Target, the IS66 family insertion sequence element accessory protein TnpB: MMTANINHPVYLATGVTDMRKSIDGLAVIVSECLALNPLSGSLFVFCNRQRDKIKILHWDGSGFWLYYKRLEKGRFQWPKVSNNESVNLTRQQLNWLLDGLQLEQKQAHRALQYQTVT

Starting design, a 69-residue minibinder: GLSKKEARRIAFNAEYTSKVNPEAGKRIRRVIEKASGDDKILKKIAKAFPVFAKKDLEKNAEKMEKILQ

In silico complex, binder last:
Amino acid sequence: MMTANINHPVYLATGVTDMRKSIDGLAVIVSECLALNPLSGSLFVFCNRQRDKIKILHWDGSGFWLYYKRLEKGRFQWPKVSNNESVNLTRQQLNWLLDGLQLEQKQAHRALQYQTVT
Amino acid sequence: GLSKKEARRIAFNAEYTSKVNPEAGKRIRRVIEKASGDDKILKKIAKAFPVFAKKDLEKNAEKMEKILQ
């Protein structure tokens, strides 16, 4: 359950990830490609080419967790930059990403924020 | 000198080893400390680590110690 990771930074791998990779392969991507520490306790988020599958790698102090979600409709909203970089996400951005099918809700939420702030 | 990728491989595998097998981790940390400031030896250490040294952690520590010999 994602609530156990309350204060962990979230990093999104901006490129395409082969979803045949599991814990070991994803940890290597974090270390070698993203230049981040897979043992830091951070959440590392990966997505496939078709944008319908996501994996999240997390070290909890004693082991690795691998969270996996498949969207049955729609696509995860993934950055188009694919130069093996990461993007830091807020908790709320991660929640929006995990919902996948809320692109219109995410845009409407942004529009409401603009209206109420001005 | 020692590349950022070589340093990351050493750091990741040393930290993983220390968390999973503390005795092997102590041996590897000693090797890294003795090699401190010697980029030629640190490069040999980086080459001797597999990309992810999750198996045979005590054998990996022994291998690193032999590099100092």

The site on the target comprised helical residues D24, A27, V28, S31, E32 and C33, loop residues A35, N37, P38 and L39, and strand residues W59 and F64. All structures and binding outcomes here were computational predictions, and none was measured experimentally.

The starting binder approached with its first helix and a loop. On the helix, K5 and R9 formed salt bridges with target E32, while R8 hydrogen-bonded to the backbone of target S31 and rested against A35. F12 lay against target S31, P38 and L39, and E15 hydrogen-bonded to target N37. E15, Y16 and K19 all touched target L39, with K19 also reaching W59. In the loop, V51 contacted target V28 and E32, F52 covered target D24 and V28, and K54 made a salt bridge with target D24.

Mutations always refer to the binder. Each variant was compared with the parent, the best design up to that point.

## Variant 1

K5R+K19R was about level with the parent by the score. R5 kept the salt bridge to target E32 and added packing against it. R19 retained target L39 and W59 and gained a hydrogen bond to the L39 backbone, while K54 stopped packing against target D24. The added contacts brought no net benefit, and the parent was retained.

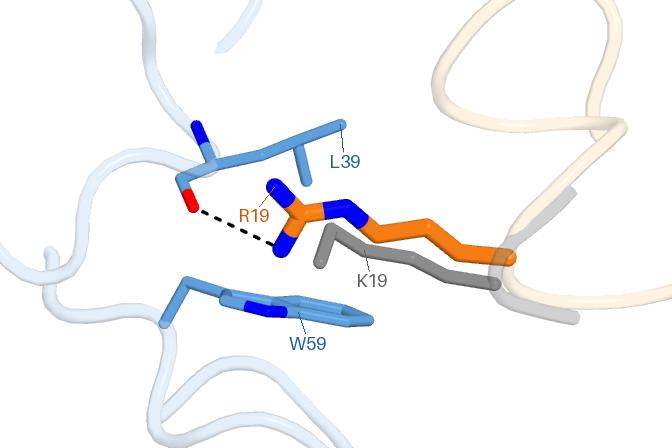
K19R beside target L39 and W59, with the old side chain in gray, the new one in orange and target residues in blue. The close-ups each come from a single predicted structure, whose polar contacts are dashed; only those that persist from model to model count as bonds in the text.

## Variant 2

R8N+E15V was far inferior by the score, and the model could not place it reliably on the target. Asparagine was probably too short to replace R8 at the target S31 backbone, and a valine side chain could not reproduce the hydrogen bond from E15 to target N37. Either loss might have been responsible.

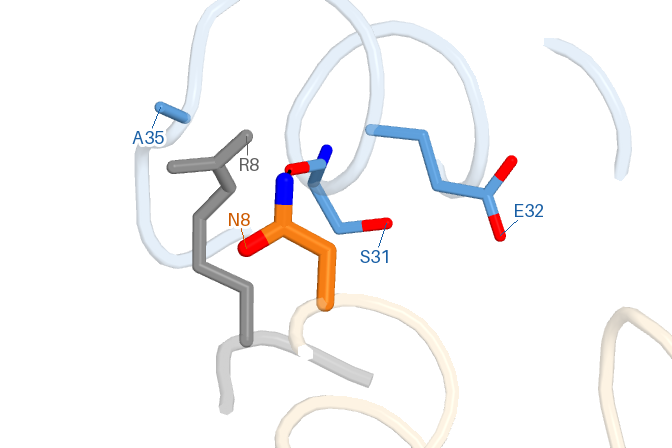
R8N with target S31, E32 and A35.

## Variant 3

By the score, F12D+K19E+F52L fell far below the parent. No dependable binding arrangement emerged. The mutations removed the aromatic rings that had covered target P38 and L39 at one spot and V28 at another. They also put two carboxylates near the hydrophobic target L39, where shedding water would probably be costly.

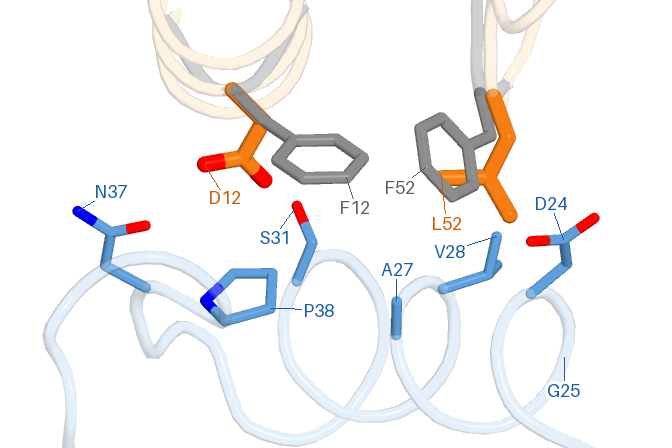
F12D and F52L, laid onto the parent's pose, with target D24, G25, A27, V28, S31, N37 and P38.

## Variant 4

Y16I+F52A also proved far inferior by the score, with its position on the target left uncertain. Y16 had rested on target L39, and F52 on target D24 and V28. Both replacements were hydrophobic but smaller, suggesting that at least one of these positions needed the reach or flat face of a ring.

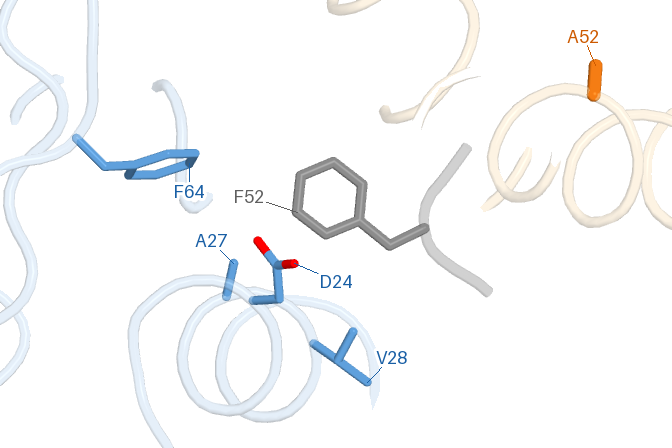
F52A, laid onto the parent's pose, with target D24, A27, V28 and F64.

## Variant 5

The score rated E15Q+K19S inferior to the parent. Q15 preserved both the hydrogen bond to target N37 and the contact with L39, whereas the short S19 touched target W59 but no longer L39. Packing of F12 on target S31 and of K54 on target D24 also disappeared. The contacts pointed toward the shortening at position 19, although losing the charge at 15 could have contributed.

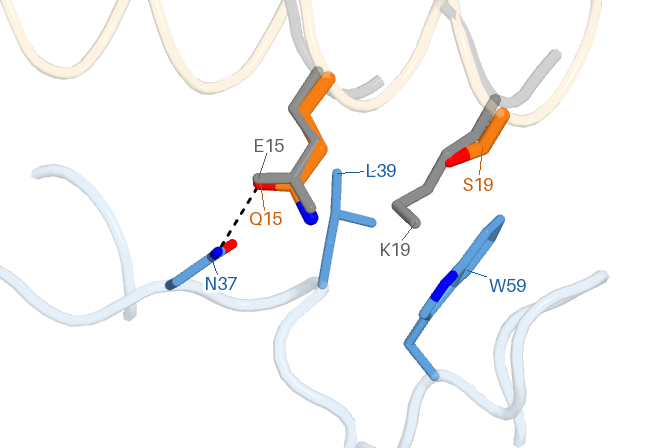
E15Q and K19S with target N37, L39 and W59.

## Variant 6

K5H+R8Y+Y16W was greatly inferior by the score and could not be docked with confidence. Histidine, being short and mostly neutral, was an unlikely substitute for K5 in the salt bridge with target E32. Tyrosine lacked the guanidinium group that suited R8 to the target S31 backbone, and tryptophan may have crowded target L39.

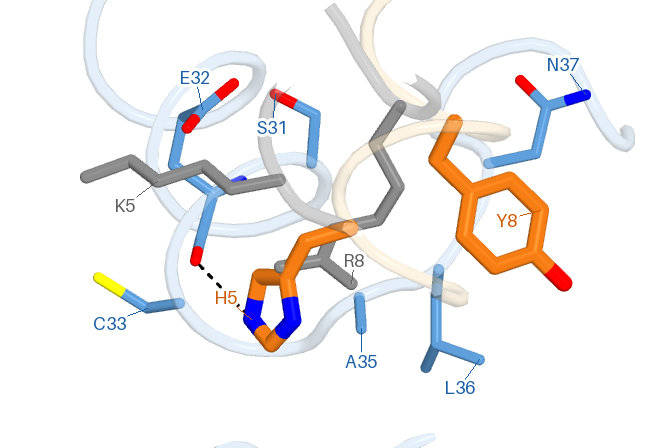
R8Y and K5H with target S31, E32, C33, A35, L36 and N37.

## Variant 7

With K5H+V51F+F52L, the design was again far inferior by the score. Its placement was unresolved, so new contacts could not be assigned. Besides removing a positive charge from target E32, the mutations shifted the loop's aromatic ring one position along. A ring at 51 did not rescue the combination, perhaps because it was too bulky for the space beside target V28 and E32.

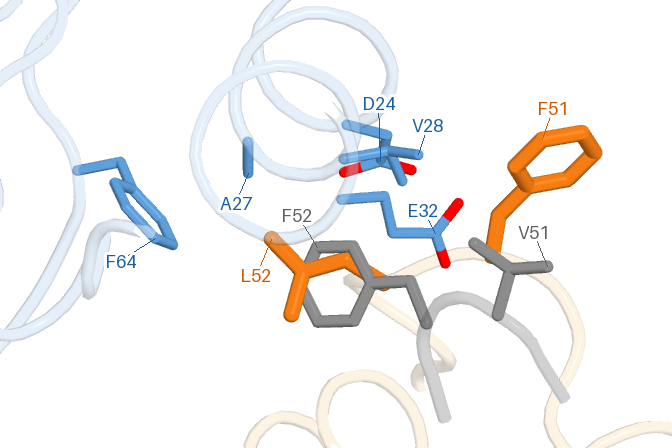
F52L and V51F with target D24, A27, V28, E32 and F64.

## Variant 8

N13R+K19R was superior by the score and became the parent. N13 had made no lasting contact, but R13 formed another salt bridge with target E32. R19 hydrogen-bonded to the target L39 backbone and kept its packing there, though not on W59. Along the helix, R8 gained packing on target S31, R9 on E32 and F12 on A27, while K54 lost its hold on target D24.

Since K19R had brought no net gain alongside K5R, the long, positive R13 reaching an acidic residue was the likelier source of the improvement. It was not tested alone, however.

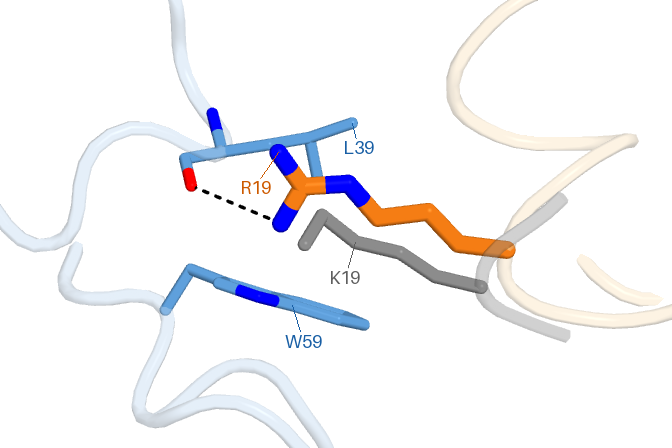
K19R with target L39 and W59.

## Variant 9

R8Q+R9F+F52I came out far inferior by the score, with no trustworthy complex predicted. In the parent, R8 hydrogen-bonded to the backbone of target S31 and E32, R9 paired with the E32 carboxylate, and F52 lay against target D24 and A27. The variant removed two positive charges from an acidic spot and exchanged a flat ring for a branched chain, any of which could have mattered.

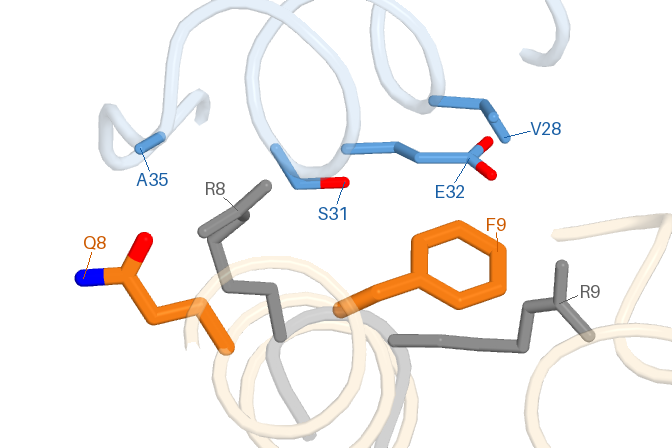
R8Q and R9F with target V28, S31, E32 and A35.

## Variant 10

The score placed R9K+E15M+K54G far beneath the parent. The model settled on no clear binding mode. K9 conserved the charge facing target E32 but offered less hydrogen bonding than arginine, and methionine was a poor replacement for E15 as a partner of target N37. K54 had only grazed target D24, though glycine might have loosened the loop.

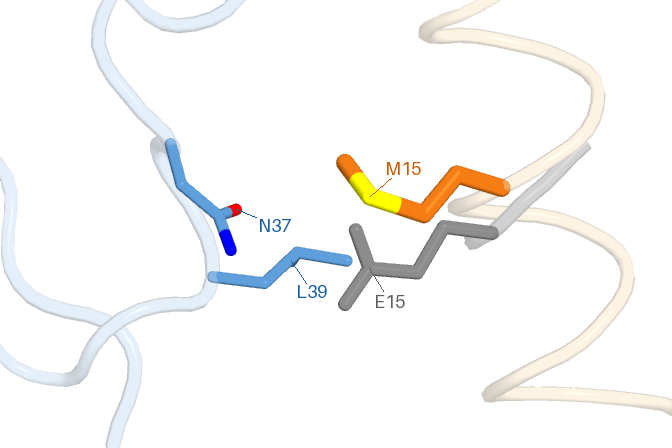
E15M with target N37 and L39.

## Variant 11

Y16V+F52H was far inferior by the score and likewise lacked a reliable placement. Y16 had spanned target L39 and F64 in this parent, a distance valine probably could not cover. Histidine kept a ring at 52, but a smaller, more polar one that may have suited target A27 less well.

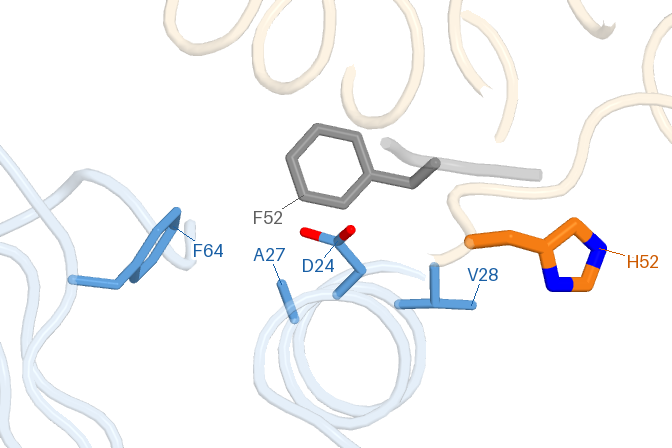
F52H with target D24, A27, V28 and F64.

## Variant 12

By the score, R9L+E15D+A53K was inferior by a wide margin. L9 lost the salt bridge and only brushed target S31 and E32. D15 still touched target L39 but, one carbon shorter than glutamate, no longer hydrogen-bonded to N37. K53 hardly contacted target D24, much like the alanine before it. R8 also lost its packing on target S31, and R19 its bond to the L39 backbone, consistent with a loosening along the whole helix.

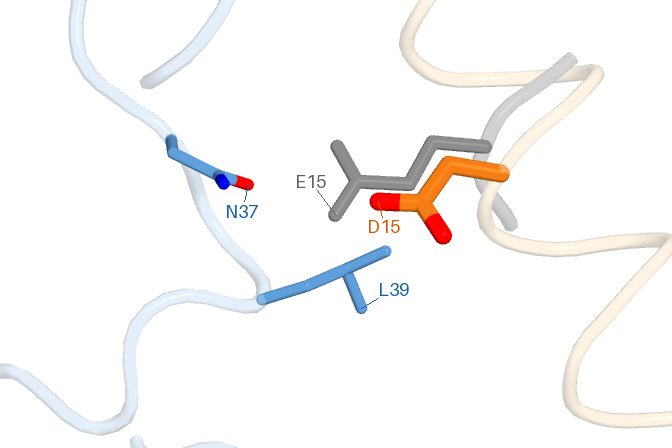
E15D with target N37 and L39.

## Variant 13

K5R+A53D+K54R emerged superior by the score and was carried forward. K5 had merely packed against target E32 in the parent, whereas R5 also formed a salt bridge. R54 turned a glancing contact with target D24 into packing and a salt bridge, and D53 made no persistent contact. Arginine's longer reach plausibly helped at both acidic residues, although the three mutations were not separated.

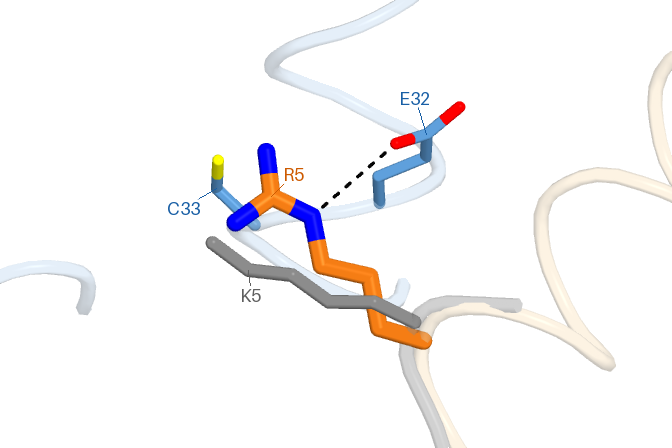
K5R with target E32 and C33.

## Variant 14

K4E+V31A was inferior to the new parent by the score. Neither position, in the binder's first and second helices respectively, steadily contacted the target before or after mutation. R54 nevertheless lost both its packing and its salt bridge with target D24. The effect appeared indirect, and the contacts did not reveal its cause.

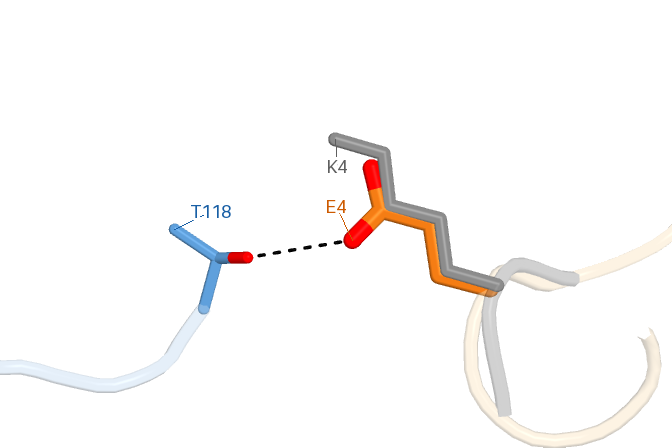
K4E with target T118.

## Variant 15

For K4E+D38N+D56S, the result was far inferior by the score. Position 4 and loop positions 38 and 56 had no stable target contacts in either design, yet R54 again disengaged from target D24. K4E was shared with variant 14, so reversing the charge near a helix face that met target E32 was a possible cause. The size of the drop remained unexplained.

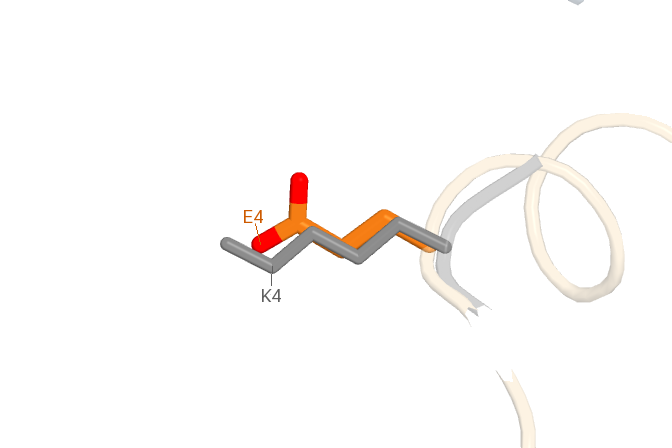
K4E, with no target residue close enough to be drawn.

## Variant 16

The double reversion R5K+R19K was inferior by the score. K5 touched target E32 without a salt bridge, and K19 regained target W59 but gave up the hydrogen bond to the L39 backbone. F52 lost packing on target V28, and R54 on target D24. The two arginines together were therefore favored here, although the same pair had made little difference in variant 1. Their value apparently depended on the surrounding sequence.

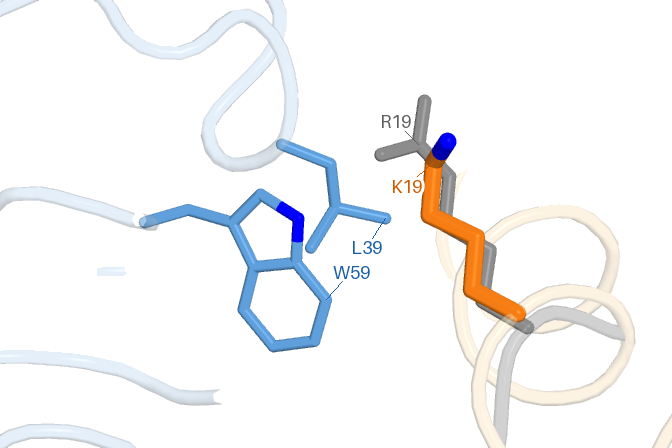
R19K with target L39 and W59.

## Variant 17

V31A+D38N+V51K was superior by the score and replaced the parent. None of these residues held a steady target contact before or after, V51 having already lost those it made in the starting design. Direct contacts thus did not explain the gain, which might have reflected a more positive net charge or a subtle change in the fold. V31A and D38N had each appeared in an inferior variant with K4E, adding to the suspicion against K4E without proving it.

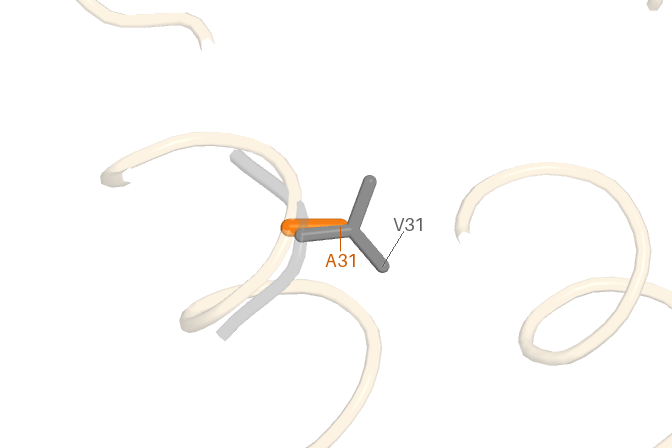
V31A, with no target residue close enough to be drawn.

## Final design and preferences of the site

Variant 17 was the best design overall: GLSKREARRIAFRAEYTSRVNPEAGKRIRRAIEKASGNDKILKKIAKAFPKFDRKDLEKNAEKMEKILQ

It carried K5R+N13R+K19R+V31A+D38N+V51K+A53D+K54R, was far superior to the starting design by the score, and had a confidently predicted interface.

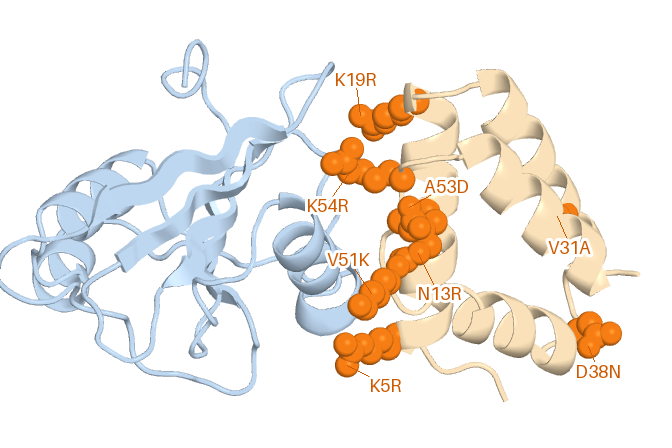
The final complex, with the target in pale blue, the binder in pale orange and side chains that differ from the start as orange spheres.

The predictions favored long, positive side chains facing the target's acidic residues: R5, R9 and R13 around E32, and R54 at D24. They also favored arginines that hydrogen-bonded to the target backbone, R8 at S31 and E32 and R19 at L39. Aromatic residues supplied much of the packing, with F12 on target A27, S31, P38 and L39, Y16 on target L39 and F64, and F52 on target D24 and V28. Position 15 appeared to need a polar side chain long enough to reach target N37, as glutamate and glutamine both did.

The predictions disfavored variants that replaced R8, R9 or any of the three aromatics, put a short or nonpolar residue at 15, or placed histidine at 5, serine at 19, or glutamate at 4 or 19. Because mutations were always combined, these preferences were better supported as a pattern than at any single position.